# Side-chain requirements of a minibinder against an IPExxxVDY family protein

The target, an IPExxxVDY family protein from unclassified Bacteroidota, has the sequence: MKKKVIKLQINTEFKLIGIVSRLSAYKLSWLFNKEINTEFKQTHDLVLKSPGKDKVFVVFESDTNKDVTYRLIENKNDSGTLIRQLSNVDFLLKIDGGFSDKNIEHLIKKMRSIDDIIASLSIDILTLKQKEISLLN

The starting design, a minibinder of 64 residues, has the sequence: GYTEKDAEAKLKKVLEAKRKGEPLPAPFIVPTPDGRGLPVNLNEFTLDELEKMLRKTLKAKREQ

Here is the predicted structure of the unmutated complex.
Amino acid sequence: MKKKVIKLQINTEFKLIGIVSRLSAYKLSWLFNKEINTEFKQTHDLVLKSPGKDKVFVVFESDTNKDVTYRLIENKNDSGTLIRQLSNVDFLLKIDGGFSDKNIEHLIKKMRSIDDIIASLSIDILTLKQKEISLLN
Amino acid sequence: GYTEKDAEAKLKKVLEAKRKGEPLPAPFIVPTPDGRGLPVNLNEFTLDELEKMLRKTLKAKREQ
Repeated sequence: MKKKVIKLQINTEFKLIGIVSRLSAYKLSWLFNKEINTEFKQTHDLVLKSPGKDKVFVVFESDTNKDVTYRLIENKNDSGTLIRQLSNVDFLLKIDGGFSDKNIEHLIKKMRSIDDIIASLSIDILTLKQKEISLLN
Repeated sequence: GYTEKDAEAKLKKVLEAKRKGEPLPAPFIVPTPDGRGLPVNLNEFTLDELEKMLRKTLKAKREQ
């Protein structure tokens, strides 16, 4: 059986949505606040140390609903790619808390109705390495 | 890169296979403006959603 259980050393109870868009992280976060009623605010960048030059990825977080926390994470920019096996998506939306599969489906449908969001799709986090999952903490 | 005709032809093949109950090619690659393509599980998308992604991609490519 390929499905990994909670025995990964890190939290695997979140949902992950991949997003394809030509918008900047700043415009995308603003668009989510406007269209999906999130309250994204920029937080600490994700920094990957590497020889030569660090890779820096912008992060926004929305905590307005006590049951659900959203993190919008840049996956690709001119400094590199955060999760290389997901190099086909520009942004990752991490969703923690009390969400259902139906809530995820509704959110994806809403995002697909937005012209500046070219694609959105659910990502099976069990296909990710533990190191990659820990980056999304 | 995908042309509009190539994308329509691929979508038509997917529609025919789904109507016939035949196995769909996996992964199906949806074109993206950067040319890398997006592999998708066709069971997670309606044909309308695939068509919208294609139209958005072609629009974005024309605006480059």

The site on the target includes a largely hydrophobic strand surface formed by Val20, Ile118, Ala119 and Leu121. It also takes in a helix bearing Lys109 and Arg112, the loop that follows through Ile114, Asp115 and Ile117, and the polar residues Arg22, Lys76, Ser87, Asn88 and Asp90. The binder faces this site with its second strand, its second helix and nearby loops.

Each round alters the best design so far, and its substitutions are carried forward only if the variant does better. All structures and outcomes here are computed, and none rests on a binding measurement.

## The target helix and the Asn88 loop

The first round changes binder Phe45 to Gln, and predicted binding is weaker. In the starting design this loop phenylalanine rests against target Arg112, whereas the glutamine variant cannot be placed on the target with confidence. An aromatic ring offers an arginine a broad, flat surface, which a flexible amide probably cannot replace.

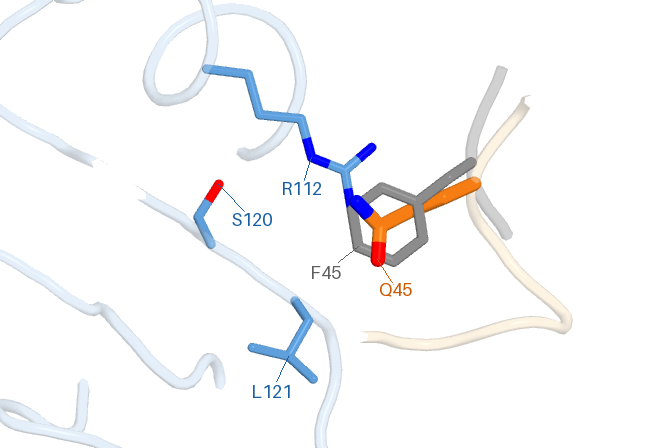
Binder Phe45 to Gln, with the old side chain in gray, the new one in orange, and target Arg112, Ser120 and Leu121 in blue. Dashes in these pictures mark polar contacts in a single prediction; some don't hold up in repeat predictions, and the text doesn't count them.

Changing binder Lys56 to His is predicted to impair binding severely. From the second helix, the lysine hydrogen bonds to the backbone of target Arg112, Ile114 and Ile117 and lies against Asp115 and Ile118. No reliable binding mode emerges with histidine. Lysine's long, charged side chain suits the carbonyls exposed at the end of a helix, and a shorter, mostly neutral ring likely cannot serve them.

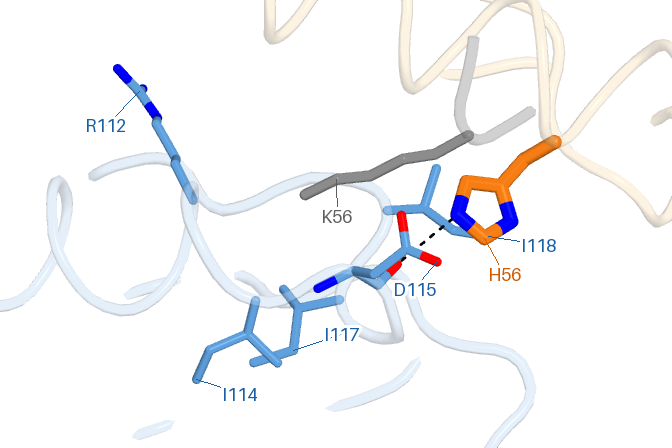
Binder Lys56 to His, beside target Arg112, Ile114, Asp115, Ile117 and Ile118.

Round three takes binder Gly37 to Gln, which is predicted to boost binding greatly and is carried forward. The glycine backbone hydrogen bonds to target Asn88, a residue that the glutamine only grazes in this model. The gains appear next door, where binder Arg36 now packs against target Lys76 and Asn88 and hydrogen bonds to the Asn88 backbone. Replacing a flexible glycine may steady the second strand and so position its neighbor.

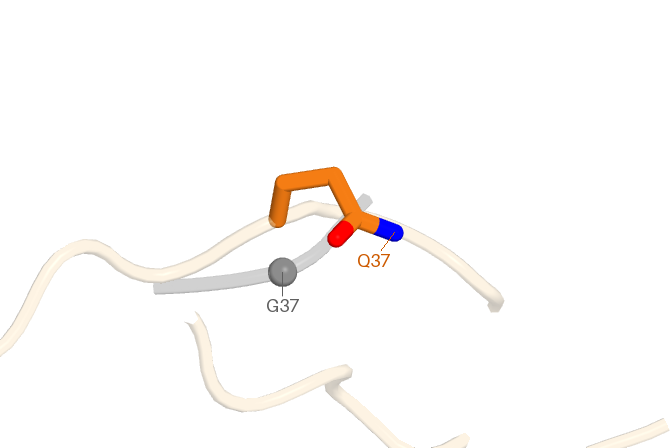
Binder Gly37 to Gln, with no target residue near enough to be drawn.

Round four combines binder Glu44 to Ile with Glu49 to Arg, and the variant underperforms badly in silico. Beforehand, the Glu44 backbone hydrogen bonds to target Arg112, while Glu49 forms salt bridges with target Lys109 and Arg112. Afterward, the binder's placement is uncertain. Charge reversal opposite these basic residues is a plausible cause, although this round cannot separate the substitutions.

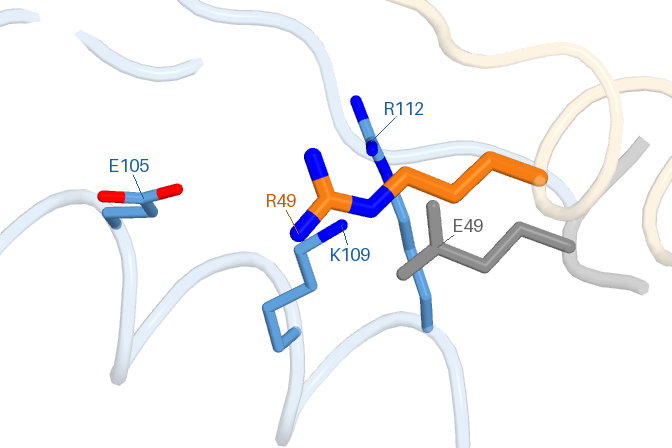
Binder Glu49 to Arg, with the variant laid onto the earlier pose near target Glu105, Lys109 and Arg112.

## Around target Ile118 and Leu121

With binder Ala60 changed to Leu, predicted affinity is much lower. The alanine, in the second helix, hydrogen bonds through its backbone to target Arg22; leucine instead leans on target Ile118. Elsewhere, binder Arg36 loses its contacts with target Lys76 and the Ser87 backbone, and binder Glu49 loses its salt bridge to target Lys109. The added bulk seems to buy a local hydrophobic contact at the expense of the wider fit.

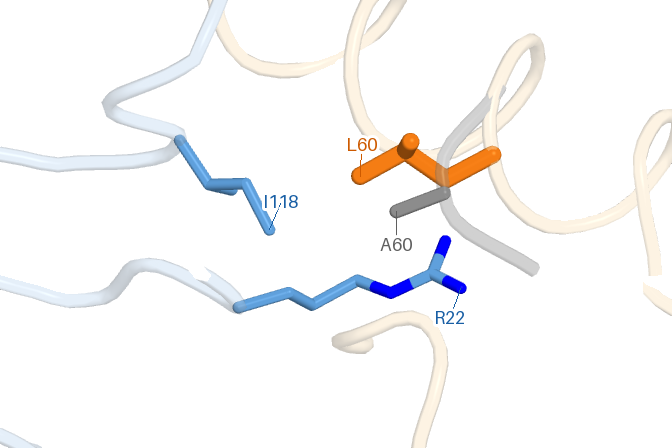
Binder Ala60 to Leu, next to target Arg22 and Ile118.

Round six pairs binder Glu44 to Arg with Phe45 to Asn and is predicted to diminish binding sharply. Neither new residue keeps a stable contact, so the loop gives up its backbone hydrogen bond to target Arg112 and its packing against Arg112 and Leu121. The binder shifts: its Asp34 gains contacts with target Arg22 and Ile118, while its Pro33 leaves Arg22 and its Arg36 leaves target Lys76 and Ser87. This suggests that the loop helps set the binder's orientation, though neither substitution can be blamed alone.

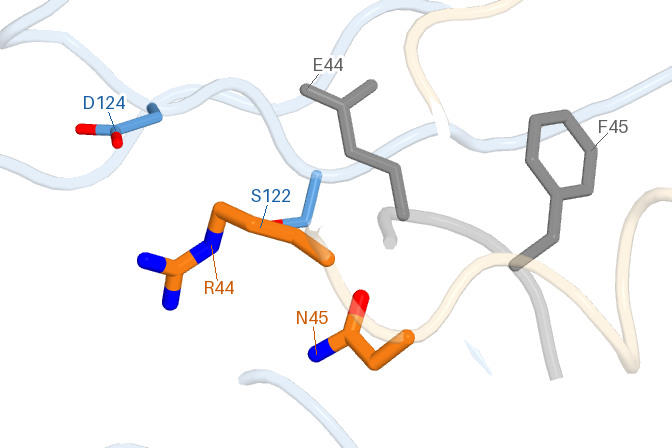
Binder Phe45 to Asn and Glu44 to Arg, with the old binder laid onto the new pose near target Ser122 and Asp124.

Changing binder Phe45 to Tyr gives weaker predicted binding. Tyrosine preserves the packing against target Arg112 and Leu121 and adds hydrogen bonds to Arg112 and the Ser120 backbone, so the contacts do not explain the decline. One possibility is that the new bonds fail to repay the cost of taking the hydroxyl out of water.

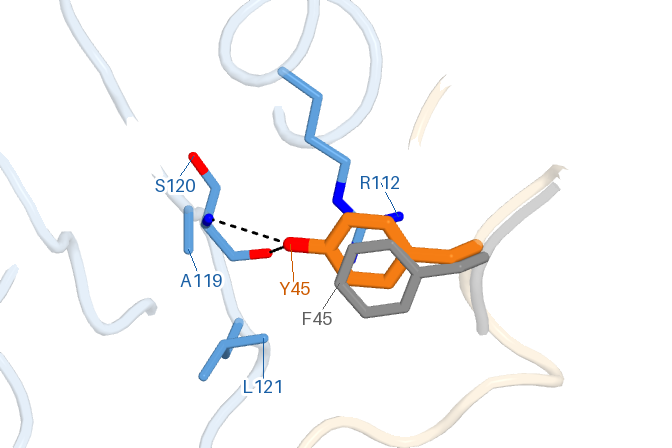
Binder Phe45 to Tyr, among target Arg112, Ala119, Ser120 and Leu121.

Round eight changes binder Gly1 to Ser and Thr57 to Val; the variant outperforms the best design so far in silico, and both are kept. Position 1 has no lasting contact with the target in either form, and position 57, in the second helix, only brushes target Ile118 before and after. The contacts therefore offer no explanation, and the gain belongs to the pair.

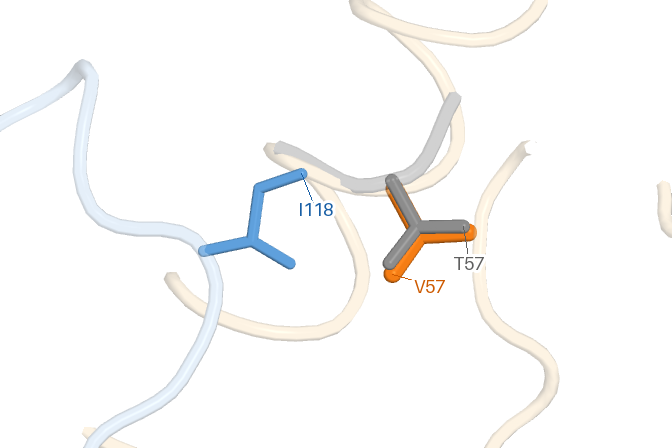
Binder Thr57 to Val, close to target Ile118.

## The polar patch and the periphery

Round nine, binder Arg36 to Val, is predicted to impair binding greatly. In the best design so far, this strand arginine forms a salt bridge with target Asp90, hydrogen bonds to the Ser87 backbone, and packs against Asn88 and Lys76, despite sharing the latter's charge. The valine variant has no dependable pose. Valine generally suits strands, but it presumably lacks the reach and the polar groups that this patch requires.

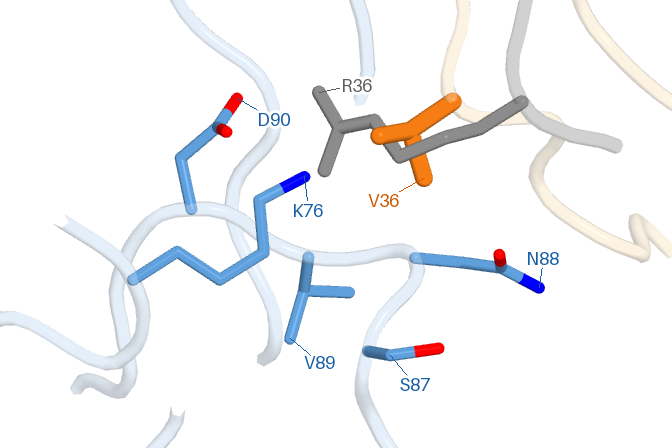
Binder Arg36 to Val, facing target Lys76, Ser87, Asn88, Val89 and Asp90.

Predicted affinity is lower when binder Ala60 is changed to Gly. The backbone hydrogen bond to target Arg22 survives, so no lost contact accounts for the result. Glycine may loosen the helix. Taken with the leucine variant, this suggests that the position prefers a residue that is both small and helix-favoring.

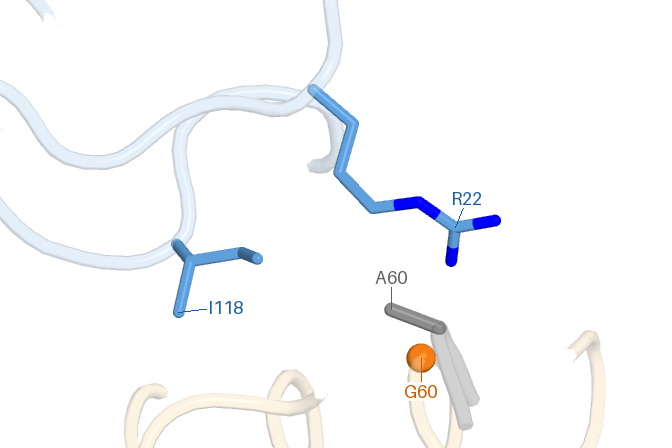
Binder Ala60 to Gly, with target Arg22 and Ile118.

In round eleven, binder Glu22 to Lys is predicted to improve binding, and it joins the retained substitutions. Neither side chain at this loop position touches the target consistently. The charge reversal might act through the binder's own fold or through longer-range electrostatics, but the contacts leave the cause open.

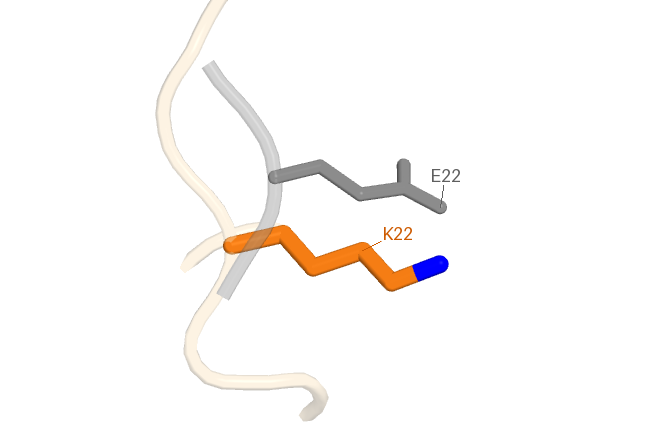
Binder Glu22 to Lys, with the old binder laid onto the new pose and no target residue close enough to show.

## The binder's second strand

Changing binder Pro39 to Met makes predicted binding much weaker. Proline has only glancing contact with target Asn88, and methionine has none that persists, a difference too small to explain the outcome. Because proline restricts the backbone, it may hold this segment in a shape that presents binder Arg36 and Leu38 to the target.

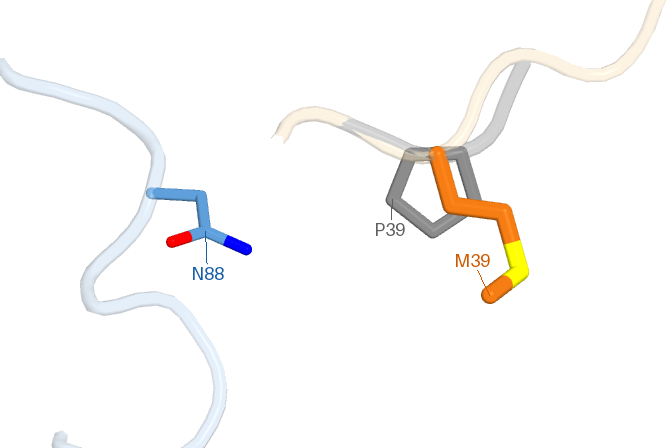
Binder Pro39 to Met, near target Asn88.

Round thirteen takes binder Arg36 to Gly, which underperforms by a wide margin in silico. The arginine's contacts with target Lys76, Ser87, Asn88 and Asp90 disappear. Binder Asp34 gains a salt bridge to target Lys76, but also comes close to the like charge of target Asp90. As with valine, the result points to a need for a long, positively charged side chain.

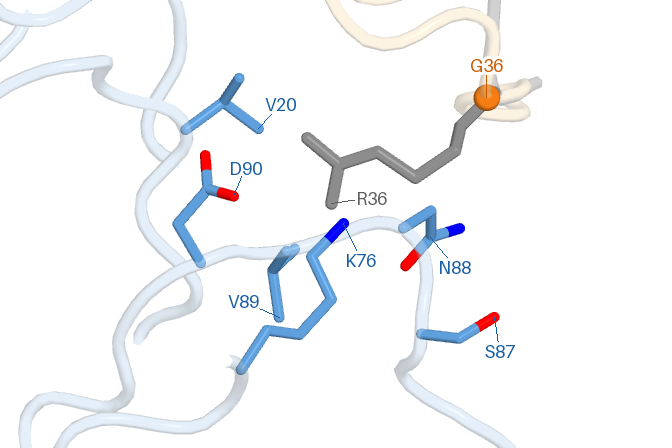
Binder Arg36 to Gly, opposite target residues including Lys76, Ser87, Asn88 and Asp90.

Together, binder Leu38 to Ala and Lys52 to Glu are predicted to diminish binding greatly. Leu38 lies against target Asn88 and Leu121, whereas Lys52, in the second helix, only skims target Arg112 and Ser113. The variant yields no trustworthy model of the complex. Lost hydrophobic packing is a reasonable explanation, but the charge change may also contribute.

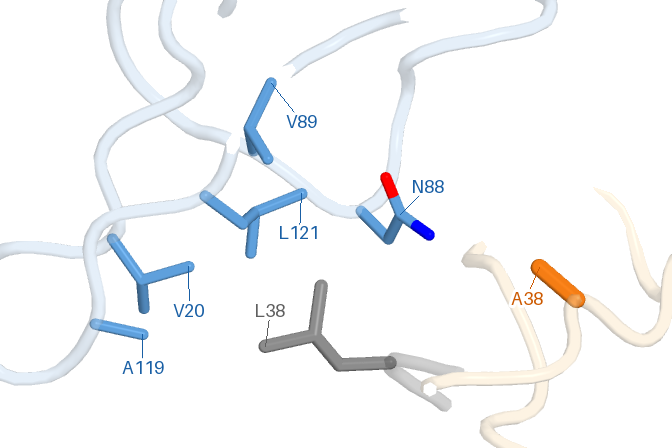
Binder Leu38 to Ala, with the variant laid onto the earlier pose by target Val20, Asn88, Val89, Ala119 and Leu121.

Round fifteen changes binder Leu38 to Phe, and predicted affinity is far lower. The ring keeps the contact with target Leu121 but exchanges Asn88 for Ala119. Binder Met53 gains packing against target Ile118, while binder Thr32 and Glu49 lose theirs against target Val20 and Arg112, respectively. Hydrophobic character alone appears insufficient here, since the larger ring probably disturbs the surrounding fit.

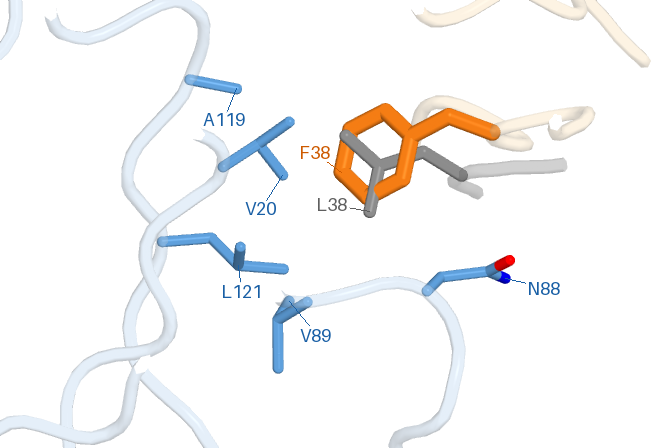
Binder Leu38 to Phe, among target Val20, Asn88, Val89, Ala119 and Leu121.

## The second helix and the charged flanks

Binder Met53 to Val is predicted to impair binding. Both side chains touch target Ala119, so the contact partner does not distinguish them. Valine is shorter and branches near the backbone, and it may fill the space less well or be less comfortable in the helix.

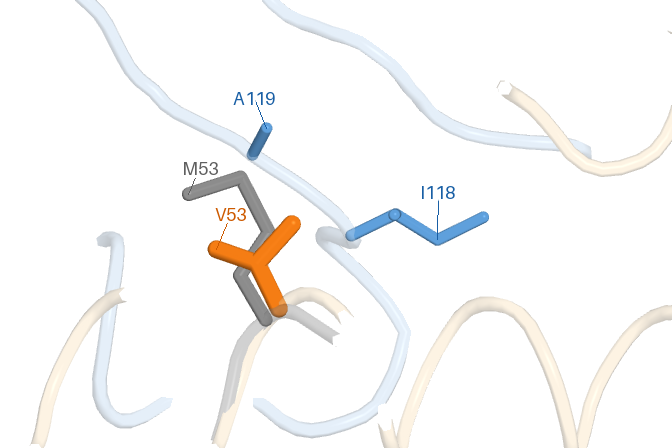
Binder Met53 to Val, beside target Ile118 and Ala119.

Round seventeen changes binder Glu49 to Arg on its own, and predicted binding is far weaker. The glutamate pairs with target Lys109 and Arg112 and also packs against the latter; with arginine, no convincing pose is found. This substitution is thus enough to produce a loss like that of round four, most likely by turning attraction into repulsion. The separate effect of binder Glu44 to Ile remains unknown.

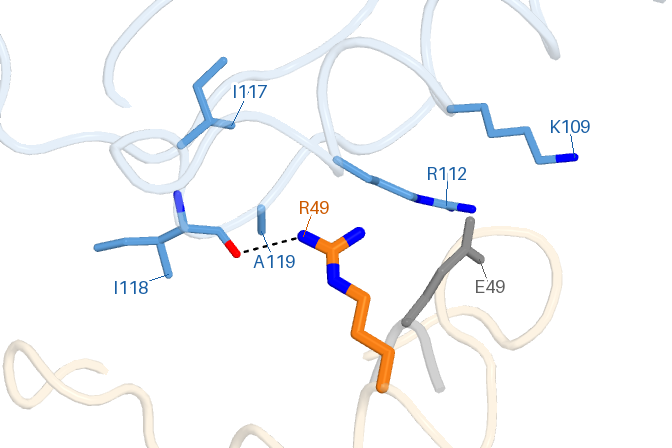
Binder Glu49 to Arg, with target Lys109, Arg112, Ile117, Ile118 and Ala119.

Round eighteen combines binder Arg36 to Asn with Phe45 to Asp, and the variant underperforms heavily in silico. Asn36 still reaches the target's Ser87 backbone and Asn88, but not Lys76 or Asp90. Asp45 trades packing against target Arg112 and Leu121 for a salt bridge with Arg112. Binder Asp34 again pairs with target Lys76 while nearing Asp90. Binder Leu38 leaves target Asn88, and target Arg112 loses both its hydrogen bond to binder Glu44 and its packing with binder Glu49. The new salt bridges apparently do not offset these losses, which cannot be apportioned between the substitutions.

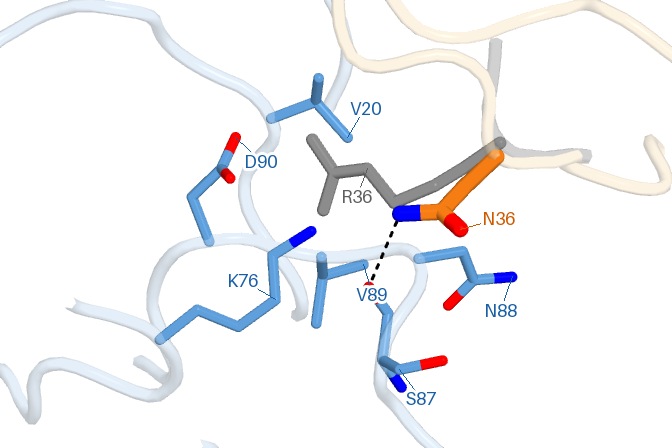
Binder Arg36 to Asn, near target residues including Lys76, Ser87, Asn88 and Asp90.

## The interface as a whole

The best design overall comes from round eleven and carries Gly1 to Ser, Glu22 to Lys, Gly37 to Gln and Thr57 to Val. Its predicted binding is much stronger than that of the starting design, and its interface is modelled with confidence.

Its sequence is: SYTEKDAEAKLKKVLEAKRKGKPLPAPFIVPTPDGRQLPVNLNEFTLDELEKMLRKVLKAKREQ

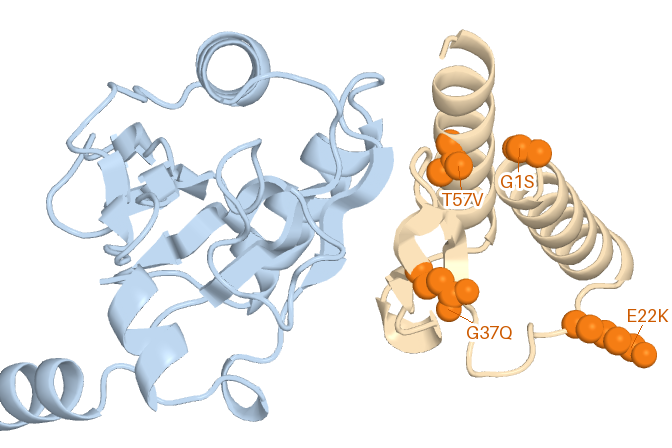
The final complex, with the target in pale blue, the binder in pale orange, and side chains that differ from the start as orange spheres.

The predictions favor a binder that covers the target's hydrophobic strand surface and meets the surrounding polar groups with long, charged side chains. Binder Arg36 serves target Asp90 and the Ser87 backbone, binder Glu49 complements target Lys109 and Arg112, and binder Lys56 engages the backbone where the target helix ends. For packing, the preferred binder residues are Leu38 against target Asn88 and Leu121, Phe45 against target Arg112 and Leu121, and Met53 against target Ala119. Binder Ala60 fits best of the residues tried beside target Arg22. Binder Thr32, Pro33 and Glu63 also contact target Val20, Ile118 and Arg22, respectively, but their importance is untested.

The predictions disfavor a positive charge at binder position 49, shorter side chains at 36, 53 or 56, extra bulk at 38 or 60, more polar residues at 45, glycine at 60, and methionine in place of Pro39. A new hydrogen bond or salt bridge does not by itself signal a better design. The favored changes, above all glutamine at position 37, lie beside or away from the main contacts and leave the side chains that make them in place.